# Nanobody substitutions at the interface with an HTH cro/C1-type protein

The starting design is a nanobody (VHH) that rests all three CDRs on a largely helical, polar surface of an HTH cro/C1-type domain-containing protein from Pseudomonadota. All structures and binding effects described here are computed, not measured.

Target sequence: MSALIQDSPSPDIVLAKAVLAAREQLGMTQQELADIVGVDRSAVSRWKGAGLRVNSKTGELALLLVRIYRALFALFGGNLEDMRHFLRTDNHHLGGVPLQLMEQVQGLVQVVEYLDAIRGKV

Starting nanobody: EVQLVESGGGLVQPGGSLRLSCAASGFTFSNYYMSWVRQAPGKGLEWIGRISYGGKASYNPSLKSLVTISRDNSKNTLYLQMNSLRAEDTATYYCAREVPRFQEDGDDDIVEYDYWGQGTTVTVSS

The two are predicted to dock like this:
Amino acid sequence: MSALIQDSPSPDIVLAKAVLAAREQLGMTQQELADIVGVDRSAVSRWKGAGLRVNSKTGELALLLVRIYRALFALFGGNLEDMRHFLRTDNHHLGGVPLQLMEQVQGLVQVVEYLDAIRGKV
Amino acid sequence: EVQLVESGGGLVQPGGSLRLSCAASGFTFSNYYMSWVRQAPGKGLEWIGRISYGGKASYNPSLKSLVTISRDNSKNTLYLQMNSLRAEDTATYYCAREVPRFQEDGDDDIVEYDYWGQGTTVTVSS
Repeated sequence: MSALIQDSPSPDIVLAKAVLAAREQLGMTQQELADIVGVDRSAVSRWKGAGLRVNSKTGELALLLVRIYRALFALFGGNLEDMRHFLRTDNHHLGGVPLQLMEQVQGLVQVVEYLDAIRGKV
Repeated sequence: EVQLVESGGGLVQPGGSLRLSCAASGFTFSNYYMSWVRQAPGKGLEWIGRISYGGKASYNPSLKSLVTISRDNSKNTLYLQMNSLRAEDTATYYCAREVPRFQEDGDDDIVEYDYWGQGTTVTVSS
């Protein structure tokens, strides 16, 4: 019953997989992802093999992005077109285009909080 | 109509500095990554760097120490600051608008430009 605990990949690999999957589902370029989490694009391309350090500022930003992805997935029932449209369309409640706002930590957090609020999350 | 108009080129001495501008119109400037590209006489295009929606720049490693890209979204203007100029920096300098393109197979590093300026010429000579 607990064999998967012994064989679980490192948290760094799990985070890398999650954020790269989120990027693909959200229709973000590698450069857009890199600019949101504050790294060079070449670092993003290496995460698949090397992982992404969970205990780092980049890791914290990546976790926030994964949370946005999960919130959008829940909100739009997994409809990728709607999720991608949200990120690239001006949102009067947020005061800008979510993908652009997310380049600053304040904007990234604001998008998380906005999505949590409209899902009824406390 | 999308327009990109570069300015600020001219003659400059070796070791000098120059700031180029690219005035954008006909589109929502802040919605696009922008690039600077140059072409020396008789040579191909050389990518200088790009700048994100909010002003985060990435550079060609061979030019990284010589250039700074910035943008002012309130003025719809892209800038290129060049320092310690050398004769080999003589070129026509173009700004270009990047296409926001995604490919699901994970190969997102292909960068395309749908609009270019006419260019501004920089000559570095004594």

Numbering is sequential along each chain and follows no antibody scheme. CDR1 and CDR2 hydrogen-bond to target Q31, E32, D35, Q100 and E103, while CDR3 packs near target G27 and forms salt bridges with target R23 and R41. Each variant is made from, and compared with, the parent sequence, meaning the best design so far. Substitutions always belong to the nanobody.

## CDR1 and CDR2 around target Q31 and D35

Y33→N/S58→Y replaces a tyrosine that packs against target Q31 and E32 and hydrogen-bonds to D35, and a serine bonded to target Q31. The result is a large predicted loss. No reliable complex emerges, so the two effects cannot be separated.

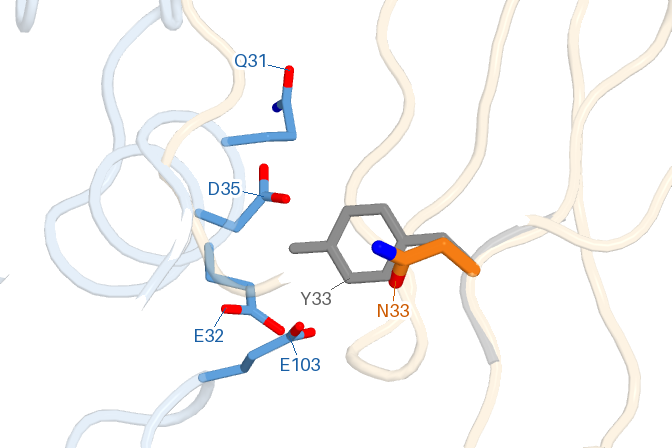
Y33→N overlaid on the parent pose, with the old side chain gray, the new one orange, and target Q31, E32, D35 and E103 blue. Here and below, any dashes link polar atoms that lie close in one sampled model; a bond that most other predictions lack is treated as absent in the text.

K56→N shortens a CDR2 lysine that lies against target D35 and bonds to the backbones of D35 and E103. Predicted binding is essentially unchanged, and the parent sequence stays. Asparagine only grazes those residues and nanobody S58 loses its bond to target Q31, suggesting that these contacts contribute little.

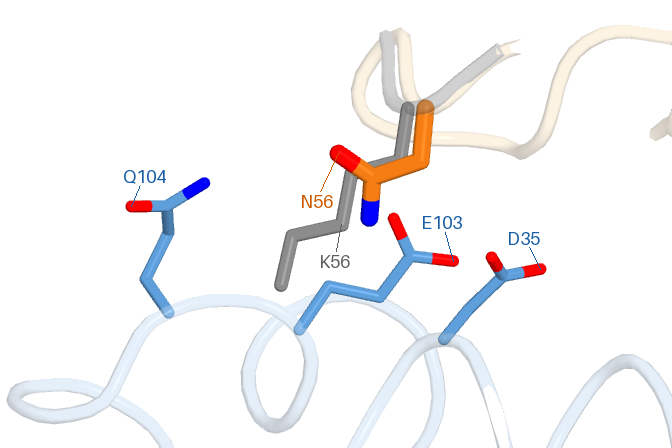
K56→N beside target D35, E103 and Q104.

Y33→W/R50→S enlarges the ring bonded to target D35 and removes an arginine lying against target Q31. This variant is a far poorer predicted binder. It has no dependable pose; tryptophan may fit the tyrosine site badly, but its effect is not isolated.

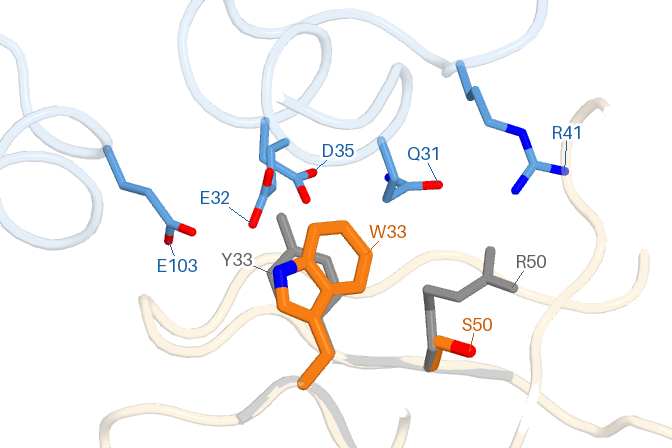
Y33→W/R50→S overlaid on the parent pose, near target Q31, E32 and D35.

## CDR2 and CDR3 around target E24, Q31 and E103

S58→K/E104→Y changes the serine bonded to target Q31 and a CDR3 glutamate that brushes target E24. The pair is expected to reduce affinity sharply. The nanobody's placement is too uncertain for contacts to explain why.

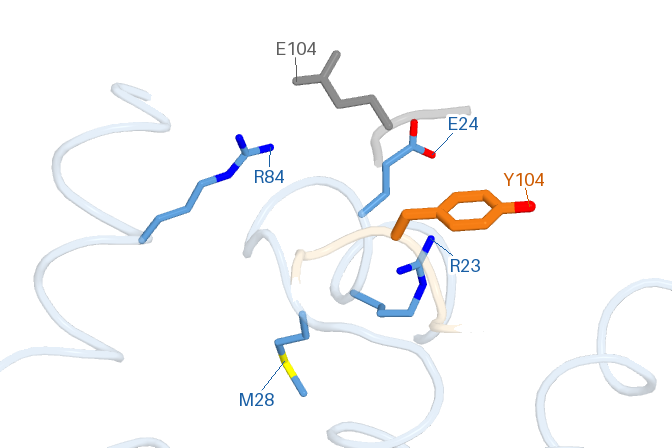
E104→Y overlaid on the parent pose, near target R23, E24, M28 and R84.

G54→S/Y113→R alters a CDR2 glycine whose backbone bonds to target E103 and a CDR3 tyrosine without persistent target contact. The combination is predicted to improve binding and becomes the parent sequence. Serine keeps the backbone bond and adds packing and a side-chain hydrogen bond to target E103. Since nanobody R113 makes no lasting contact, this hydroxyl–carboxylate pairing is the likelier cause, although neither substitution is tested alone.

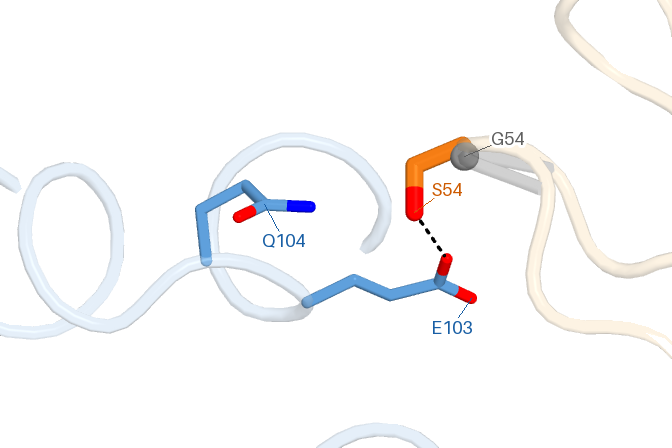
G54→S beside target E103 and Q104.

P100→H replaces a CDR3 proline in marginal contact with target E32 and R88. A predicted gain follows, and histidine is carried forward. Its ring packs against target Q31. Nanobody Y33 and F102 also gain packing with target D35 and M28, respectively, and the nanobody D105 backbone bonds to target E24. Removing proline's backbone constraint may let the loop settle more closely.

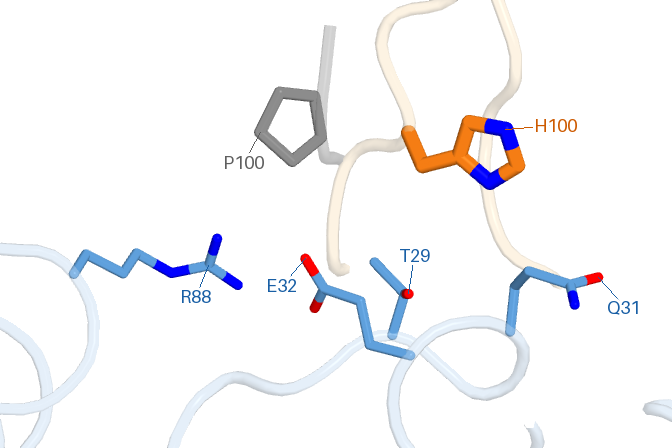
P100→H among target T29, Q31, E32 and R88.

## The polar surface from target T29 to D35, with Q100 and E103

Y33→M/S52→K exchanges the tyrosine bonded to target D35 and a CDR2 serine that contacts target D35 and bonds to E103. Predicted binding is severely impaired. No credible pose results, perhaps because both hydroxyl donors to the target's acids are gone.

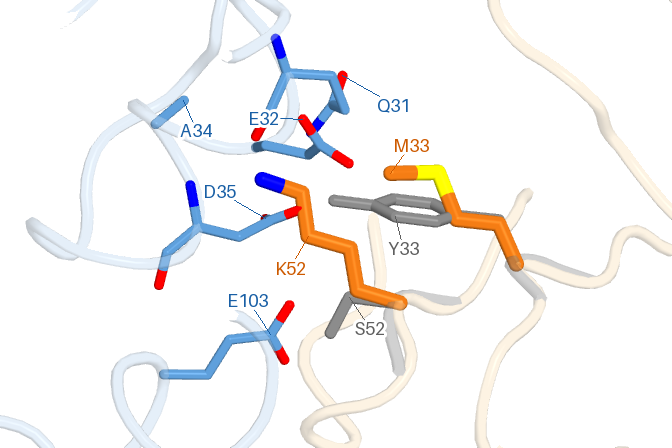
Y33→M/S52→K overlaid on the parent pose, near target Q31, E32, D35 and E103.

S52→Y/D109→H changes the same serine and a CDR3 aspartate that now packs against target T29 and Q30 and bonds to the backbones of Q30 and Q31. The predicted loss is large. With the pose unresolved, crowding at nanobody position 52 and loss of the aspartate's bonds both remain possible causes.

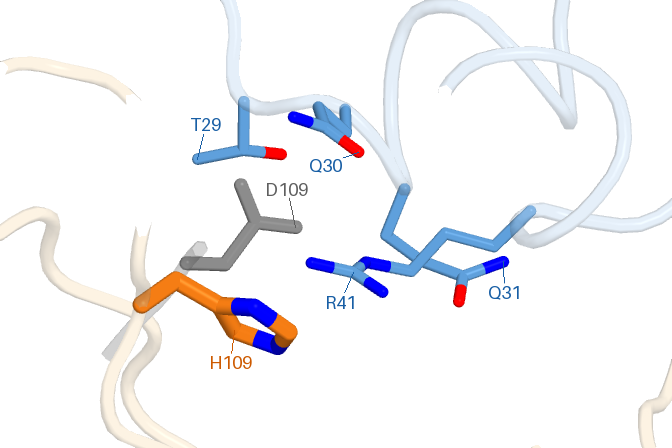
D109→H overlaid on the parent pose, near target T29, Q30, Q31 and R41.

S30→N lengthens a CDR1 serine that at this stage scarcely reaches target Q100. Expected affinity stays about level, and serine is retained. Asparagine bonds to target Q100, but the bond between nanobody D105 and target E24 disappears, possibly offsetting it.

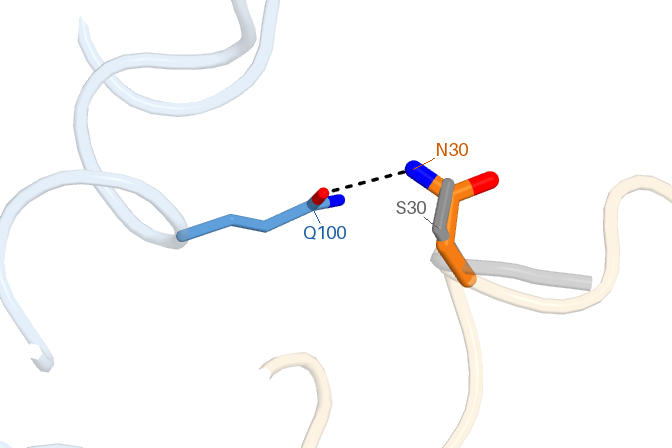
S30→N beside target Q100.

## CDR3 along target R23 to Q30

F102→T/D107→L replaces a phenylalanine covering target R23, E24, G27 and M28, and an aspartate whose backbone bonds to target Q30. The variant is a poorer predicted binder. Leucine preserves the backbone bond, whereas threonine packs only against target T29. Reduced nonpolar coverage is a plausible cause, though losing the aspartate's charge may also matter.

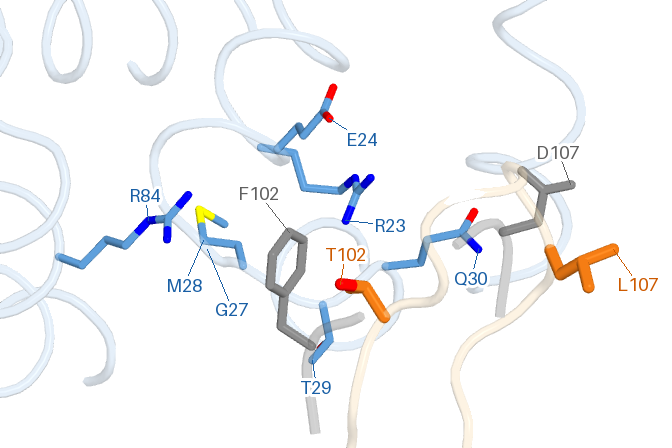
F102→T/D107→L along target R23, E24 and G27 to Q30.

D105→K reverses the charge of an aspartate that sits close to target E24 and bonds to it through the backbone. The predicted effect is neutral, leaving the parent sequence in place. Lysine finds no stable partner, so relief of charge repulsion may merely balance the lost bond.

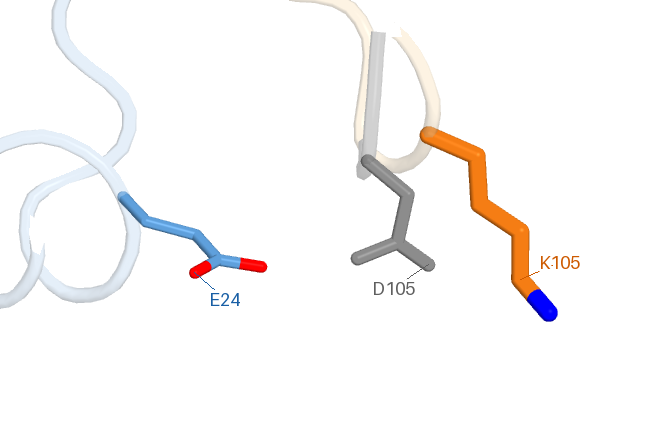
D105→K beside target E24.

## The tyrosines facing target E32

Y33→R/Y53→N removes the ring lying on target Q31, E32 and D35, along with a CDR2 tyrosine that bonds to target E32 and packs against E32, Q100 and E103. Affinity is expected to fall steeply. No well-defined complex is obtained, consistent with a need for one or both rings.

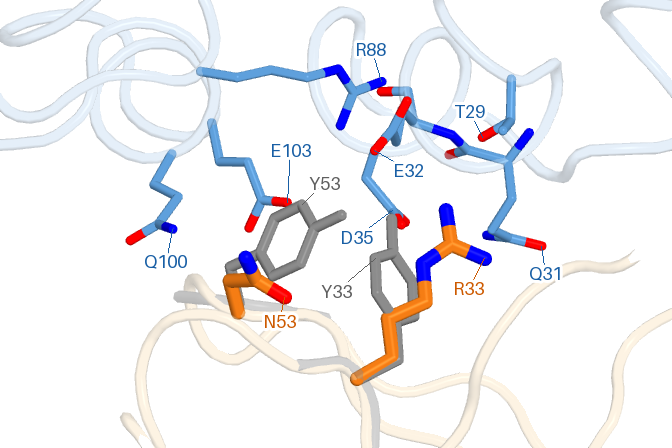
Y33→R/Y53→N overlaid on the parent pose, near target Q31, E32, D35, Q100 and E103.

Y53→F deletes only the hydroxyl bonded to target E32. This is predicted to impair binding greatly. The ring still meets target Q100 and E103 but loses both bonding and packing with E32, suggesting that the hydroxyl anchors it to that carboxylate.

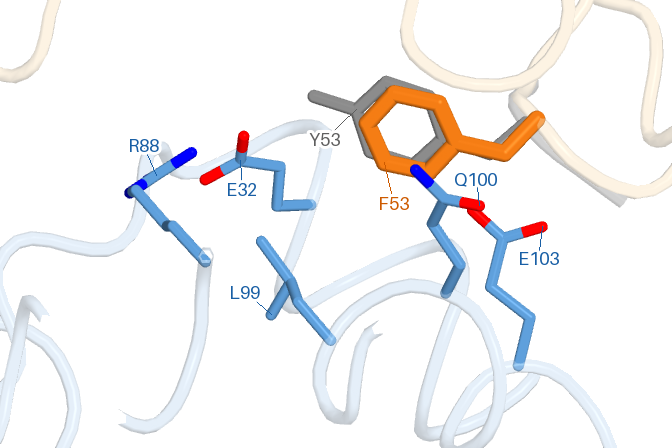
Y53→F among target E32, R88, L99, Q100 and E103.

## Contacts around target E24, T29 and Q31

E104→D/D109→T shortens a glutamate that lies near target E24 and now pairs with target R84, and replaces the aspartate bonded to the target backbone at Q30 and Q31. A much poorer predicted binder results. Nanobody D104 lacks the salt bridge, T109 makes no sustained contact, and some packing elsewhere is lost. A carboxylate at 109 probably suits the target's backbone amides, but either substitution could be responsible.

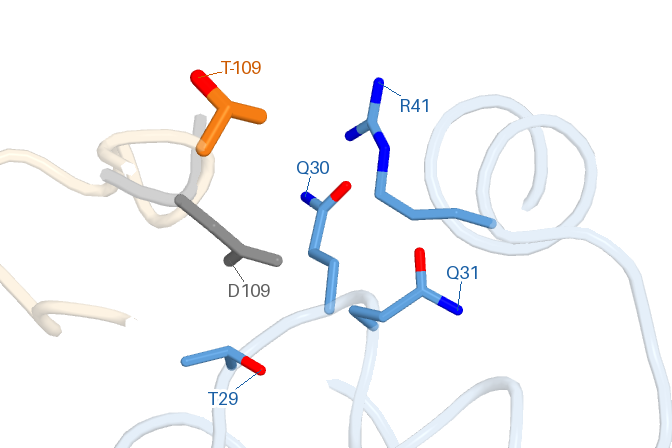
D109→T beside target T29, Q30, Q31 and R41.

R50→L/F102→M replaces the arginine against target Q31 and the phenylalanine over target R23, E24, G27 and M28. The pair is expected to enhance affinity and is kept. Leucine only skims target Q31, while methionine packs against target E24, G27 and T29. The backbones of nanobody S30 and Q103 gain bonds to target Q100 and R23, respectively, and nanobody K56 packs against target E103. Flexible methionine may follow this surface while keeping coverage that threonine lacks, although leucine's share is unknown.

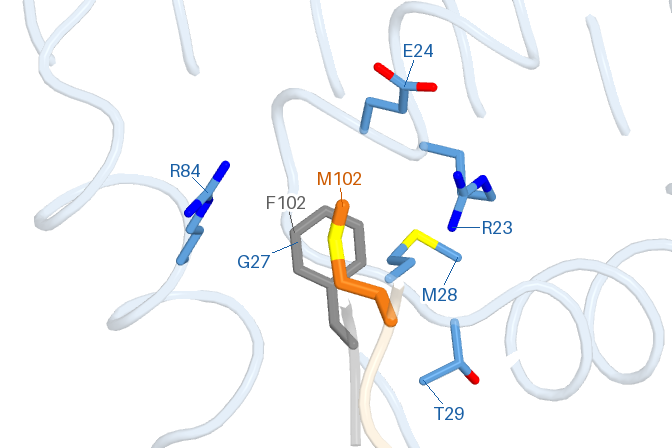
F102→M along target R23, E24, G27, M28 and T29.

## The whole interface

The best design carries R50→L/G54→S/P100→H/F102→M/Y113→R. It is a far better predicted binder than the start, with a confidently modelled interface.

Final sequence: EVQLVESGGGLVQPGGSLRLSCAASGFTFSNYYMSWVRQAPGKGLEWIGLISYSGKASYNPSLKSLVTISRDNSKNTLYLQMNSLRAEDTATYYCAREVHRMQEDGDDDIVERDYWGQGTTVTVSS

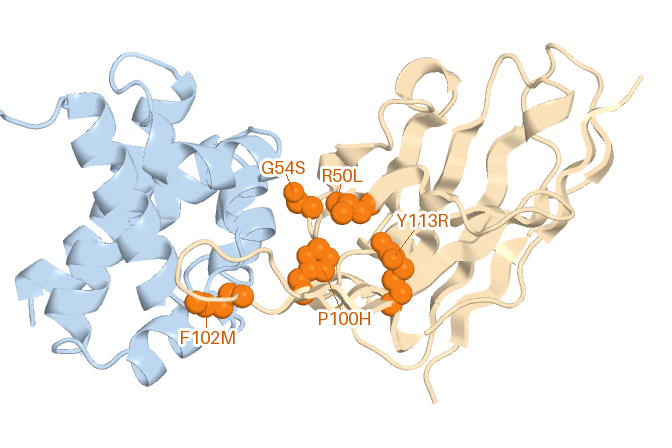
The final complex, with the target pale blue, the nanobody pale orange and side chains that differ from the start as orange spheres.

The predictions favor hydroxyl donors facing target E32, D35 and E103. Nanobody Y53 is the clearest case, with Y33, S52 and S54 supported only by paired substitutions. In CDR3, they favor histidine at 100 against target Q31 and, less certainly, a sizeable nonpolar side chain at 102 over target E24 and G27 and an aspartate at 109 against the target backbone at Q30 and Q31.

Nanobody positions 30, 56 and 105 tolerate the substitutions tried, without predicted benefit. The changes to avoid are removal of the Y53 hydroxyl and, more tentatively, replacement of nanobody Y33, S52, S58, E104 or D109, since every variant altering one of these shows a large predicted loss.